Student: Our target is the magnesium transporter MgtE from Candidatus Desulfosporosinus infrequens, possibly just one domain of it. Target sequence: MREDDSDQLLNLMETEVASDLRELLEYDEGTAGRLMTTDFLVFPEENTADEVIQRLRELAPEEDYIYYLYVVDSVGRLKGVVSLRELIIASPESKINELMHTKVISVPAEEDKKQLRRIFSKYGLMALPVTGESREVIGIITVDDVLSLKR
The binder is a 68-residue miniprotein built mainly from two helices. Starting sequence: DDDDDDEDDKKLKYAVRAFRIYQKIVSSLLRLLSETDDAREQRRILLAILFFSQIFEEQFFRFFFDEQ

A model of the two together, with the target as the first chain:
């Protein structure tokens, strides 16, 4: 027993372990890759609004990072975003790929902190997905991750 | 440029405080939603989430876009 043990341990050490893993992935200091959390939720594009709400009910005691609902295809590529408000007012049978906004702002892991602060400020975002080279979602940055004092 | 960053930092600090309040409220409501099987109570909790989400979307939007 076994490989599943390492996944469970990482989940238990979420905040500190996520920071350590980002350093181990060798992202440069002050970049999106260093700042992002890998503890994030994405939703398949064919889910219904009701399926997403039920998943949120099941996961809510363990997740504190539910701001925008990012929609992905079967290989994890970013397809769109839905807000909690939009999800709640939708018909339960509506598919989230019919609800989502497809013009989603995202950044590569190499994006630097100064540009991240500009993006959050310019667009009024609470969160920002980080994507890999094939547009797969690899992390999420929240607005408090980019805040810094200049001292 | 560094002086402009200082004013952005002040706006981001206010946004982070509002965001943390929003996070606590919505996370608590989602936890209540996970603990409730009664459909009427689930609907009330969802409406509360809707209410706070609308308030904080307006607050964040004005905070970040007041500078044109």
């Amino acid at each position: 027993m076994r490989e599943d043990d390492s996944d469970q341990l990482l989940n238990l050490m979420e905040t500190e372990v996520a920071s350590d893993l980002r350093e181990l992935l060798e992202y440069d200091e002050g970049t999106a890759g260093r700042l992002m959390t890998t503890d994030f939720l994405v939703f398949p594009e064919e889910n219904t609004a009701d399926e997403v709400i039920q998943r949120l009910r099941e996961l809510a005691p363990e997740e504190d990072y539910i701001y925008y609902l990012y929609v992905v295809d079967s290989v994890g590529r970013l397809k769109g975003v839905v807000s909690l408000r939009e999800l709640i007012i939708a018909s339960p049978e509506s598919k989230i790929n019919e609800l989502m906004h497809t013009k989603v702002i995202s950044v590569p892991a190499e994006e630097d902190k100064k540009q991240l602060r500009r993006i959050f400020s310019k667009y009024g975002l609470m969160a920002l997905p980080v994507t890999g080279e094939s547009r797969e979602v690899i992390g999420i940055i929240t607005v408090d991750d980019v805040l810094s004092l200049k001292r | 440029d560094d002086d402009d960053d200082d004013e952005d930092d002040k706006k981001l600090k206010y946004a982070v405080r509002a965001f943390r309040i929003y996070q606590k409220i919505v996370s608590s409501l989602l936890r209540l939603l996970s603990e409730t099987d009664d459909a009427r109570e689930q609907r009330r909790i969802l409406l509360a989430i809707l209410f706070f989400s609308q308030i904080f979307e307006e607050q964040f939007f004005r905070f970040f876009f007041d500078e044109q």
What is this target, and what does the site look like?

Tutor: MgtE is a bacterial membrane protein that lets magnesium into the cell. The site mixes greasy and charged surface. Target Leu84 and Ile88 form a greasy patch under binder helix 2, while Met126, Val143 and Leu147 lie under helix 1. Around them sit basic residues (Arg57, Arg85, Arg117) and acidic ones (Glu63, Asp64, Asp144). In the starting model, binder Phe19 covers Tyr67, Met126 and Val143, and binder Asp9 pairs with Arg117.

Student: How are the variants judged?

Tutor: Structures and rankings alike are computed, each mutation being judged by how a structure prediction model scores the interface, with nothing measured. Whether any of these designs really binds is unknown.

Student: The first variant is L50A + S53D, both in helix 2. How does it do?

Tutor: It ranks far higher than the start and becomes the running best. Leu50 rested on target Arg85 and Ile89; Ala50 still meets Arg85 and now Ile88. Ser53 hardly reached the target, whereas Asp53 lies against Leu84 and Arg85, and its side chain hydrogen-bonds to the backbone of Arg85. An acid beside an arginine plausibly helps, but the two mutations arrive together, so neither earns the credit alone.

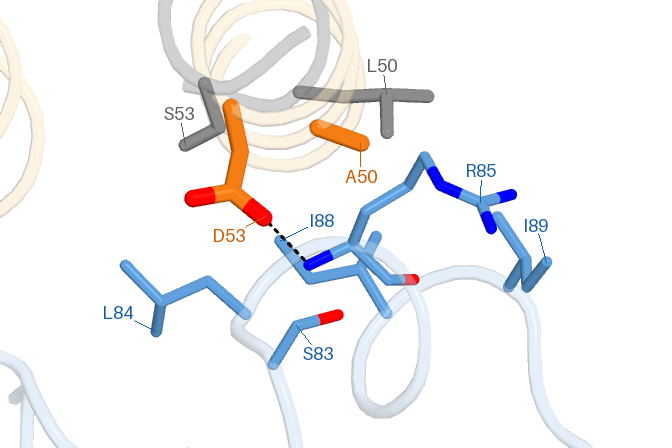
L50A + S53D near target Leu84, Arg85 and Ile88, with the old side chains gray, the new ones orange and the target blue. Only one of the repeated predictions is pictured each time, with dashes for its possible hydrogen bonds; only those that persist from model to model count as bonds in the text.

Student: Onto that, D8I + V16A + L30F, all in helix 1?

Tutor: This one ranks about level, so the running best stays. Ile8 loses Asp8's hydrogen bond to target Ser121 but touches Arg117 and Ser121. Ala16 only grazes Val143, Asp144 and Leu147, which Val16 covered. Phe30 keeps Leu30's contact with Tyr67 and adds Leu56, Ala60 and Leu84. Perhaps the larger ring's gains are cancelled by the losses elsewhere.

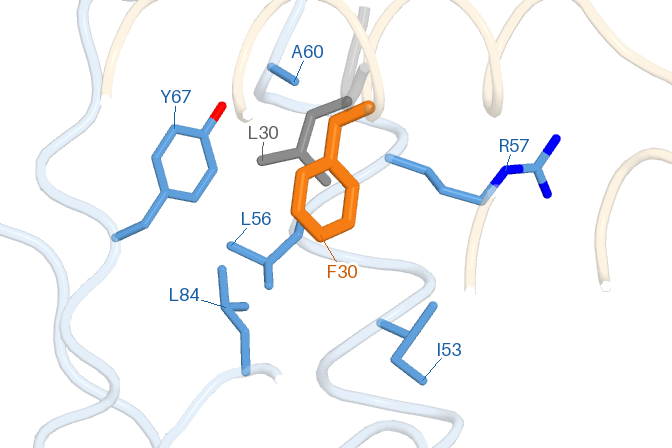
L30F beside target Leu56, Ala60, Tyr67 and Leu84.

Student: What about D9E + L30S + L46I?

Tutor: It ranks far lower and is set aside. In the running best, Asp9 forms salt bridges with target Arg117 and Lys150, Leu30 touches Tyr67, and Leu46 sits against Ile53 and Ile88. The variant's predicted pose is too uncertain to read any new contacts. Serine, small and polar, may suit the greasy spot at 30 poorly, though nothing here separates the three mutations.

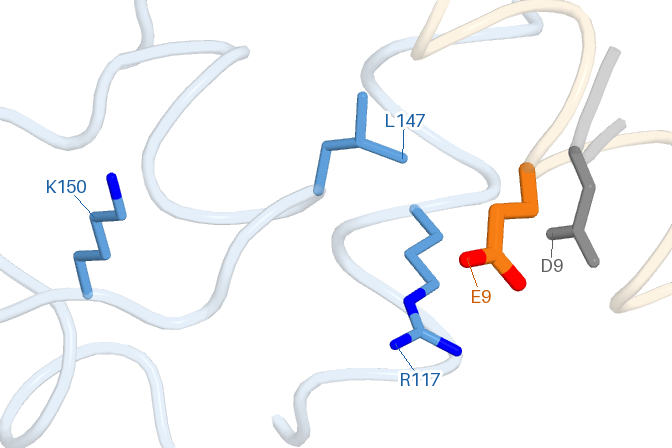
D9E near target Arg117 and Lys150.

Student: Next, L30V + D37Y + F61I + E67Q?

Tutor: No real change in rank, and the running best stands. Val30 swaps target Tyr67 for Ala60. Asp37 only brushed Arg57, and Tyr37 holds nothing steadily. Ile61 keeps Met126 but drops Leu125, and Gln67 loses Glu67's contact with Lys103. Meanwhile binder Ala15 gains Met126 and Tyr22 gains Tyr67, which may offset these modest losses.

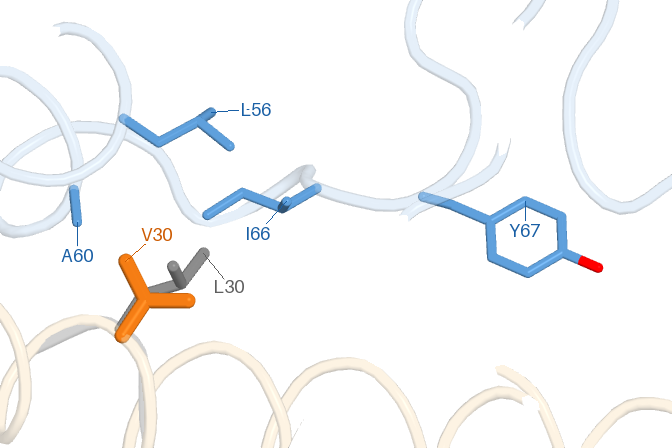
L30V near target Ala60 and Tyr67.

Student: And L33M + R43Y + L46F?

Tutor: Far lower in rank, so it is not kept. Before the change, Leu33 rests on target Arg57 and its backbone hydrogen-bonds to that residue, Arg43 comes only loosely near Ile88, and Leu46 touches Ile53 and Ile88. No trustworthy pose emerges afterwards. Phenylalanine may be too bulky at 46, but that is a guess, since three positions change at once.

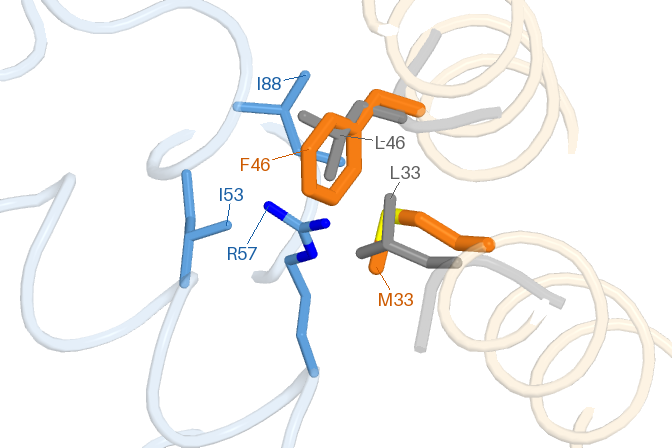
L46F and L33M near target Ile53, Arg57 and Ile88.

Student: Then R20Q + I49D, one in each helix?

Tutor: The variant ranks far lower, leaving the running best in place. Arg20 had only a faint contact with target Asp144, while Ile49 sat squarely on Leu84 and Ile88. The new model is not reliable enough to show what replaces them. A charged aspartate facing two greasy residues is the likelier culprit, though R20Q is not ruled out.

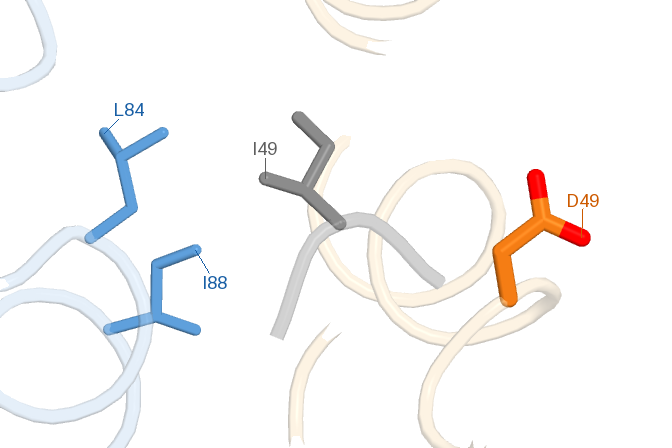
I49D near target Leu84 and Ile88, with the variant laid onto the earlier design's pose.

Student: How about D9E + L30Q + I49P + E67L?

Tutor: Again the rank is far lower, and the running best holds. The contacts at stake are Asp9 with target Arg117 and Lys150, Leu30 with Tyr67, Ile49 with Leu84 and Ile88, and Glu67 with Lys103. Their replacements cannot be placed with confidence. Proline usually disturbs a helix, so I49P is a reasonable suspect, but the four mutations come as a set.

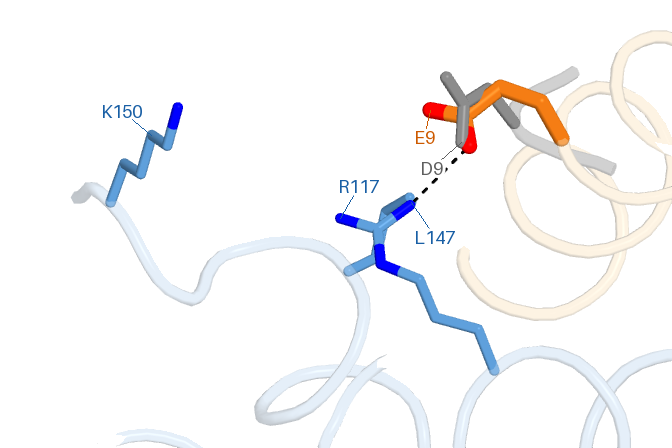
D9E near target Arg117 and Lys150.

Student: Now L30M + R43H + F64L?

Tutor: It ranks about the same, so nothing is carried forward. Met30 keeps target Tyr67 and adds Leu56 and Leu84. His43 loses Arg43's slight touch on Ile88. Phe64 lay on Val81, Glu86 and His101; Leu64 instead meets Ile105, Tyr123 and Leu125, while neighboring Phe65 lets go of Ile105 and Tyr123. The wider reach at 30 may be balanced by this reshuffling at the end of helix 2.

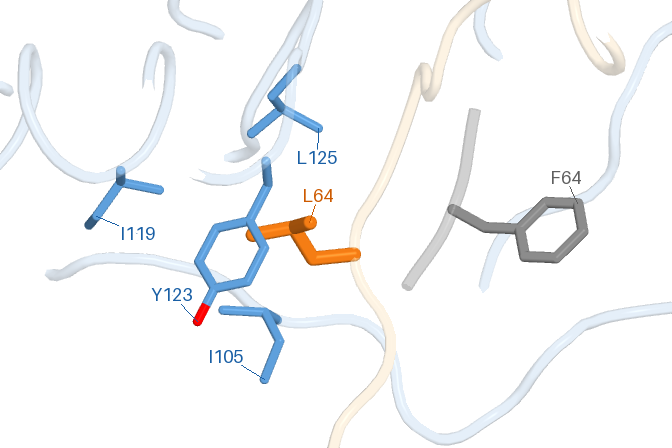
F64L near target Ile105, Tyr123 and Leu125, with the old binder laid onto the new pose.

Student: V16A and L30F come back, this time with Q59L: V16A + L30F + Q59L.

Tutor: This variant ranks higher and becomes the running best. Phe30 trades target Tyr67 for Leu56, Ala60 and Leu84, while Ala16 only skims Val143, Asp144 and Leu147. Position 59 has no steady contact before or after. Lys11 also gains a hydrogen bond to the backbone of Ser121. The big aromatic ring at 30 probably suits its greasy surroundings, but the same V16A and L30F ranked level alongside D8I, so the credit stays shared.

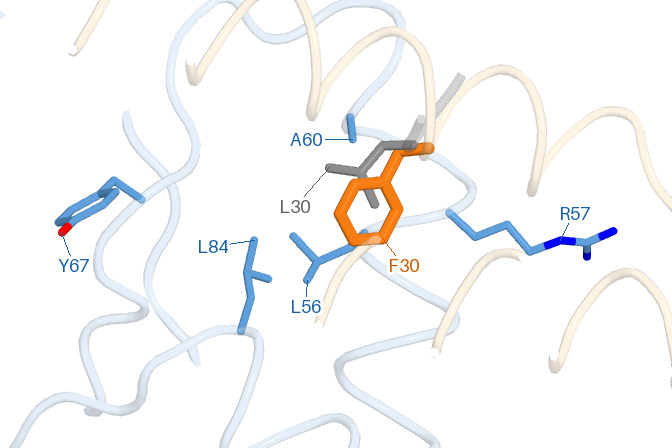
L30F beside target Leu56, Ala60 and Leu84.

Student: With those three mutations in place, F19Y + Q42E?

Tutor: The rank hardly moves, and the running best stays. Tyr19 keeps target Met126, Thr142 and Val143, adds Tyr67, and hydrogen-bonds to the backbone of Asp64. Glu42 forms a salt bridge with Arg57, which Gln42 scarcely reached. On paper both look like gains, and the contacts do not explain why the rank fails to follow.

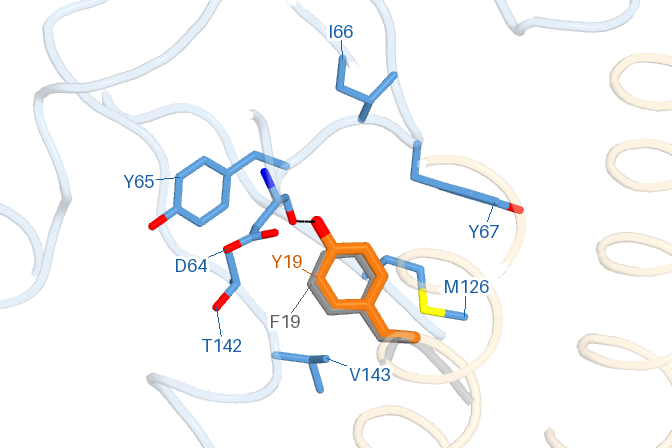
F19Y near target Asp64, Tyr67, Met126 and Val143.

Student: Next is a set of four, D6W + D8I + F56L + F61Y.

Tutor: It ranks higher and takes over as the running best. Ile8 gives up Asp8's hydrogen bond to target Ser121 but spreads over Arg117, Arg118 and Ser121. Trp6 hardly reaches Arg151, Leu56 loses Tyr67 and most of Met126, and Tyr61 loses Gly124. Elsewhere, Ala16 settles on Val143 and Gln23 hydrogen-bonds to the backbone of Glu63. Ile8's broader contact may help, but no variant isolates it.

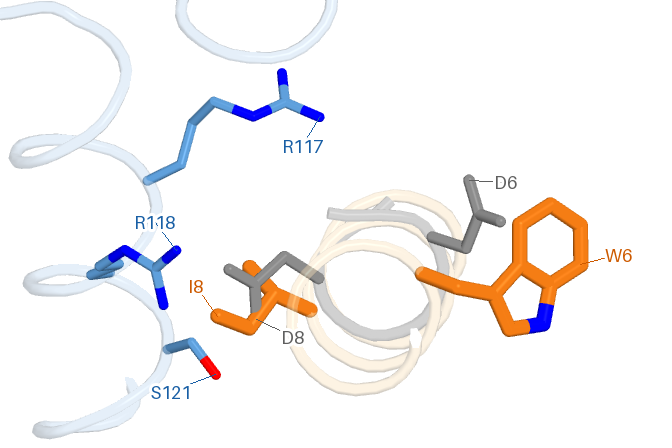
D8I and D6W near target Arg117, Arg118 and Ser121.

Student: Building on that, L12R + F64L?

Tutor: Far lower, so both are dropped. Leu12 sat on target Arg117; Arg12 touches Leu147 but lies close to Arg117 and Arg151, all positively charged. Leu64 leaves Ser121 and Gly124 for Leu147. The whole pose shifts, and Asp5 loses its salt bridge with Arg118. Repulsion between like charges is a likely cause, with F64L possibly contributing.

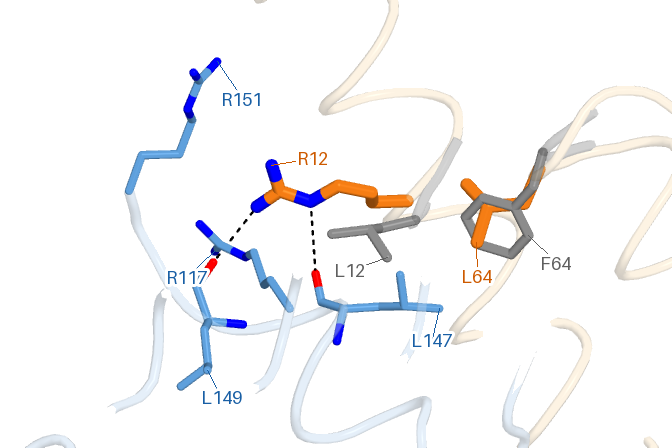
L12R and F64L near target Arg117, Leu147 and Arg151, with the old binder laid onto the new pose.

Student: What does D5Y + A16N do?

Tutor: It ranks lower, and the running best is unchanged. Tyr5 rests on target Arg117 in place of Asp5's salt bridge with Arg118. Asn16 keeps Asp144 and Leu147 but loses Val143, and binder Arg20 loses its salt bridge with Asp144. Fewer charge pairs may account for the drop, though the two mutations cannot be told apart.

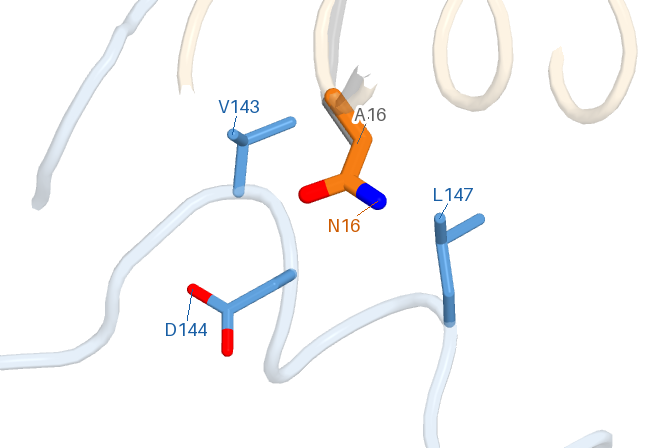
A16N near target Val143, Asp144 and Leu147.

Student: Q42E returns with a new partner: Q42E + F64Y.

Tutor: This pair ranks far lower and goes no further. Glu42 again forms a salt bridge with target Arg57, where Gln42 had simple contact. Phe64 touched Ser121 and Gly124, but Tyr64 finds no steady partner. Since Q42E ranked level in its earlier pairing, suspicion falls on F64Y, perhaps because the added hydroxyl fits badly. The background differed then, so this stays tentative.

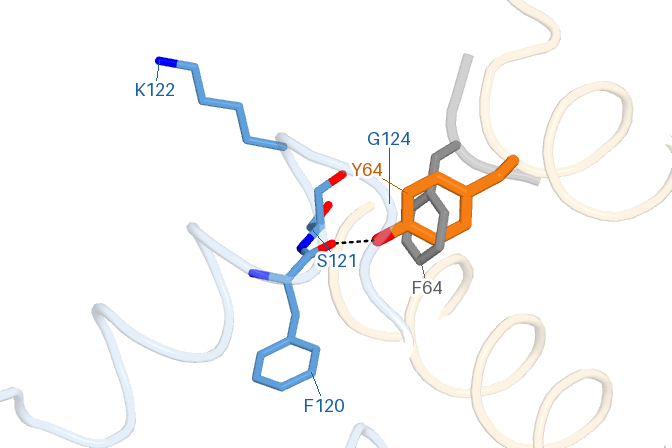
F64Y near target Ser121 and Gly124.

Student: And D5W + S27R, both in helix 1?

Tutor: The result ranks lower, so the running best remains. Trp5 lies on target Lys114, and the salt bridge from Asp5 to Arg118 is gone. Ser27 hydrogen-bonded to the backbone of Pro61 and Glu63; Arg27 forms a salt bridge with Asp64 instead. One new charge pair probably does not repay what both positions gave up.

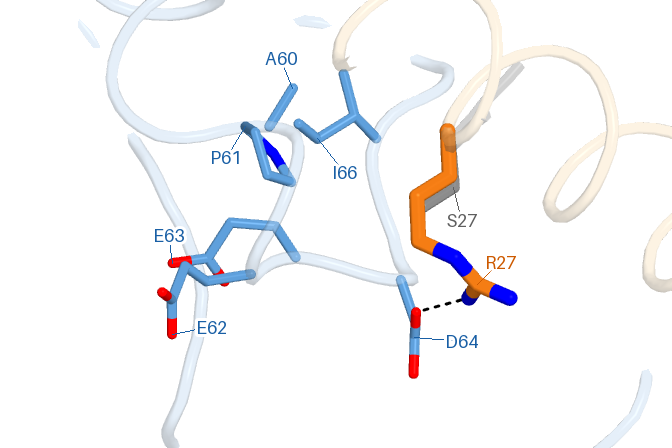
S27R near target Pro61, Glu63 and Asp64.

Student: Now A16L + K24V + D37E?

Tutor: It falls far lower in rank and is discarded. Leu16 touches the same target residues as Ala16: Val143, Asp144 and Leu147. Val24 cannot replace Lys24's salt bridge with Glu63, and Glu37 loses the one Asp37 made with Arg57. Asp5 also parts from Arg118. Losing three charge pairs is the plainest explanation, although the bulkier Leu16 may matter too.

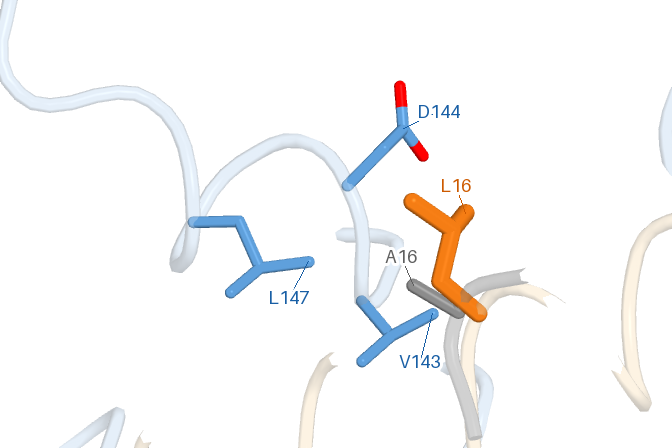
A16L near target Val143, Asp144 and Leu147.

Student: A15Y + Q23R?

Tutor: Also far lower, with the running best untouched. Ala15 barely met target Val143, while Tyr15 covers Ser121, Gly124 and Met126. Arg23 keeps Gln23's hydrogen bond to the backbone of Glu63, loses the one to Ile66, and gains a salt bridge with Asp144. Asp5 again loses Arg118. The new contacts alone would not predict such a fall; the much larger side chain at 15 may upset the fit nearby.

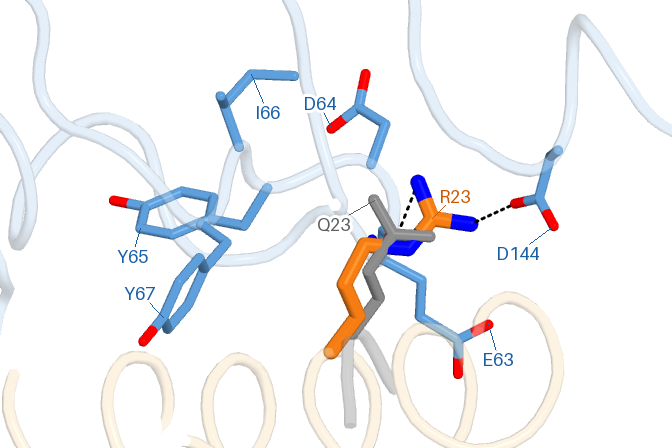
Q23R near target Glu63, Ile66 and Asp144.

Student: And L12M + Q42R + F65I?

Tutor: It ranks far lower, and the running best stays. Met12 leaves target Arg117 for Phe120, Val143 and Val146. Arg42 sits close to Arg57, a like charge. Ile65 keeps Tyr123 but drops Lys122 and Gly124, which Phe65 also covered. Repulsion at 42 and a smaller side chain at 65 could both hurt, but the variant does not say which matters more.

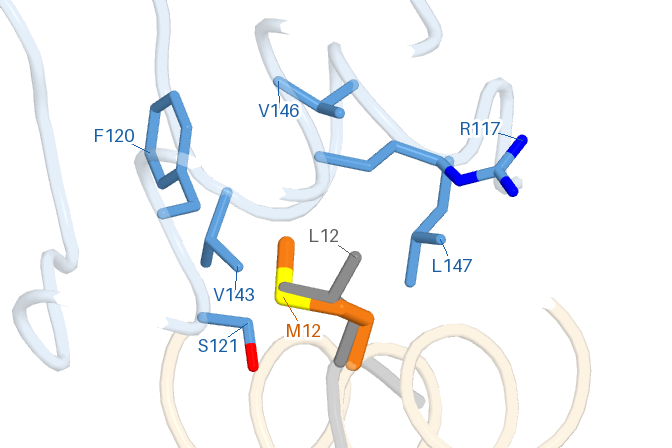
L12M near target Arg117, Phe120, Val143 and Val146.

Student: So which design comes out on top?

Tutor: The one carrying L50A + S53D, then V16A + L30F + Q59L, then D6W + D8I + F56L + F61Y. It ranks far higher than the start, with a confidently predicted interface. Final sequence: DDDDDWEIDKKLKYAARAFRIYQKIVSSLFRLLSETDDAREQRRILLAIAFFDQILEELFYRFFFDEQ

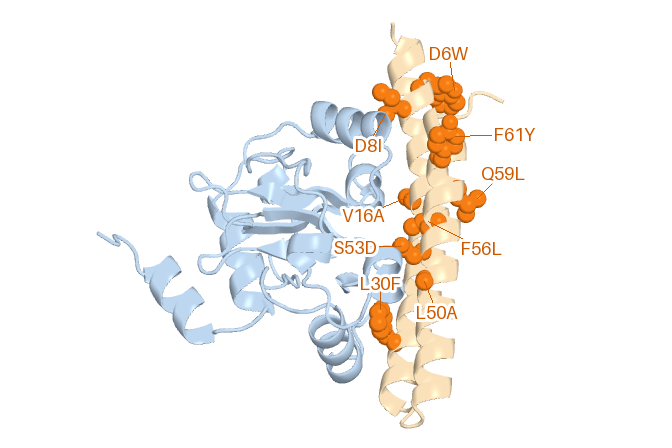
The whole final complex, target pale blue and binder pale orange, with the side chains that differ from the start as orange spheres.

Student: What does this target want from a binder?

Tutor: The predictions favor greasy side chains in the middle of the site. Leu46 and Ile49 sit against target Ile53, Leu84 and Ile88, and every variant that changes either ranks far lower, always with other mutations present. Position 30 favors a large greasy group: phenylalanine appears in a gain, methionine and valine rank level, and serine and glutamine appear only in steep drops. Leu12 and Phe64 also look best kept, although F64L once ranked level.

Around that core, charge should be matched. Acids at 5, 9, 37 and 53 face target Arg118, Arg117, Arg57 and Arg85. Losing Asp5 goes with lower ranks, and even D9E appears only in far lower ones. Position 37 is less certain, since D37Y ranked level when Asp37 barely touched Arg57. On the acidic side, Lys24 pairs with Glu63, while Gln23 and Ser27 hydrogen-bond to the backbone around Glu63.

Position 16 favors something small: alanine is carried forward, while asparagine and leucine come with lower ranks. Avoid adding arginine near target Arg57 or Arg117, and avoid a charge or a proline at 49. Because nearly every lesson comes from combined mutations, treat each as a lead to test singly.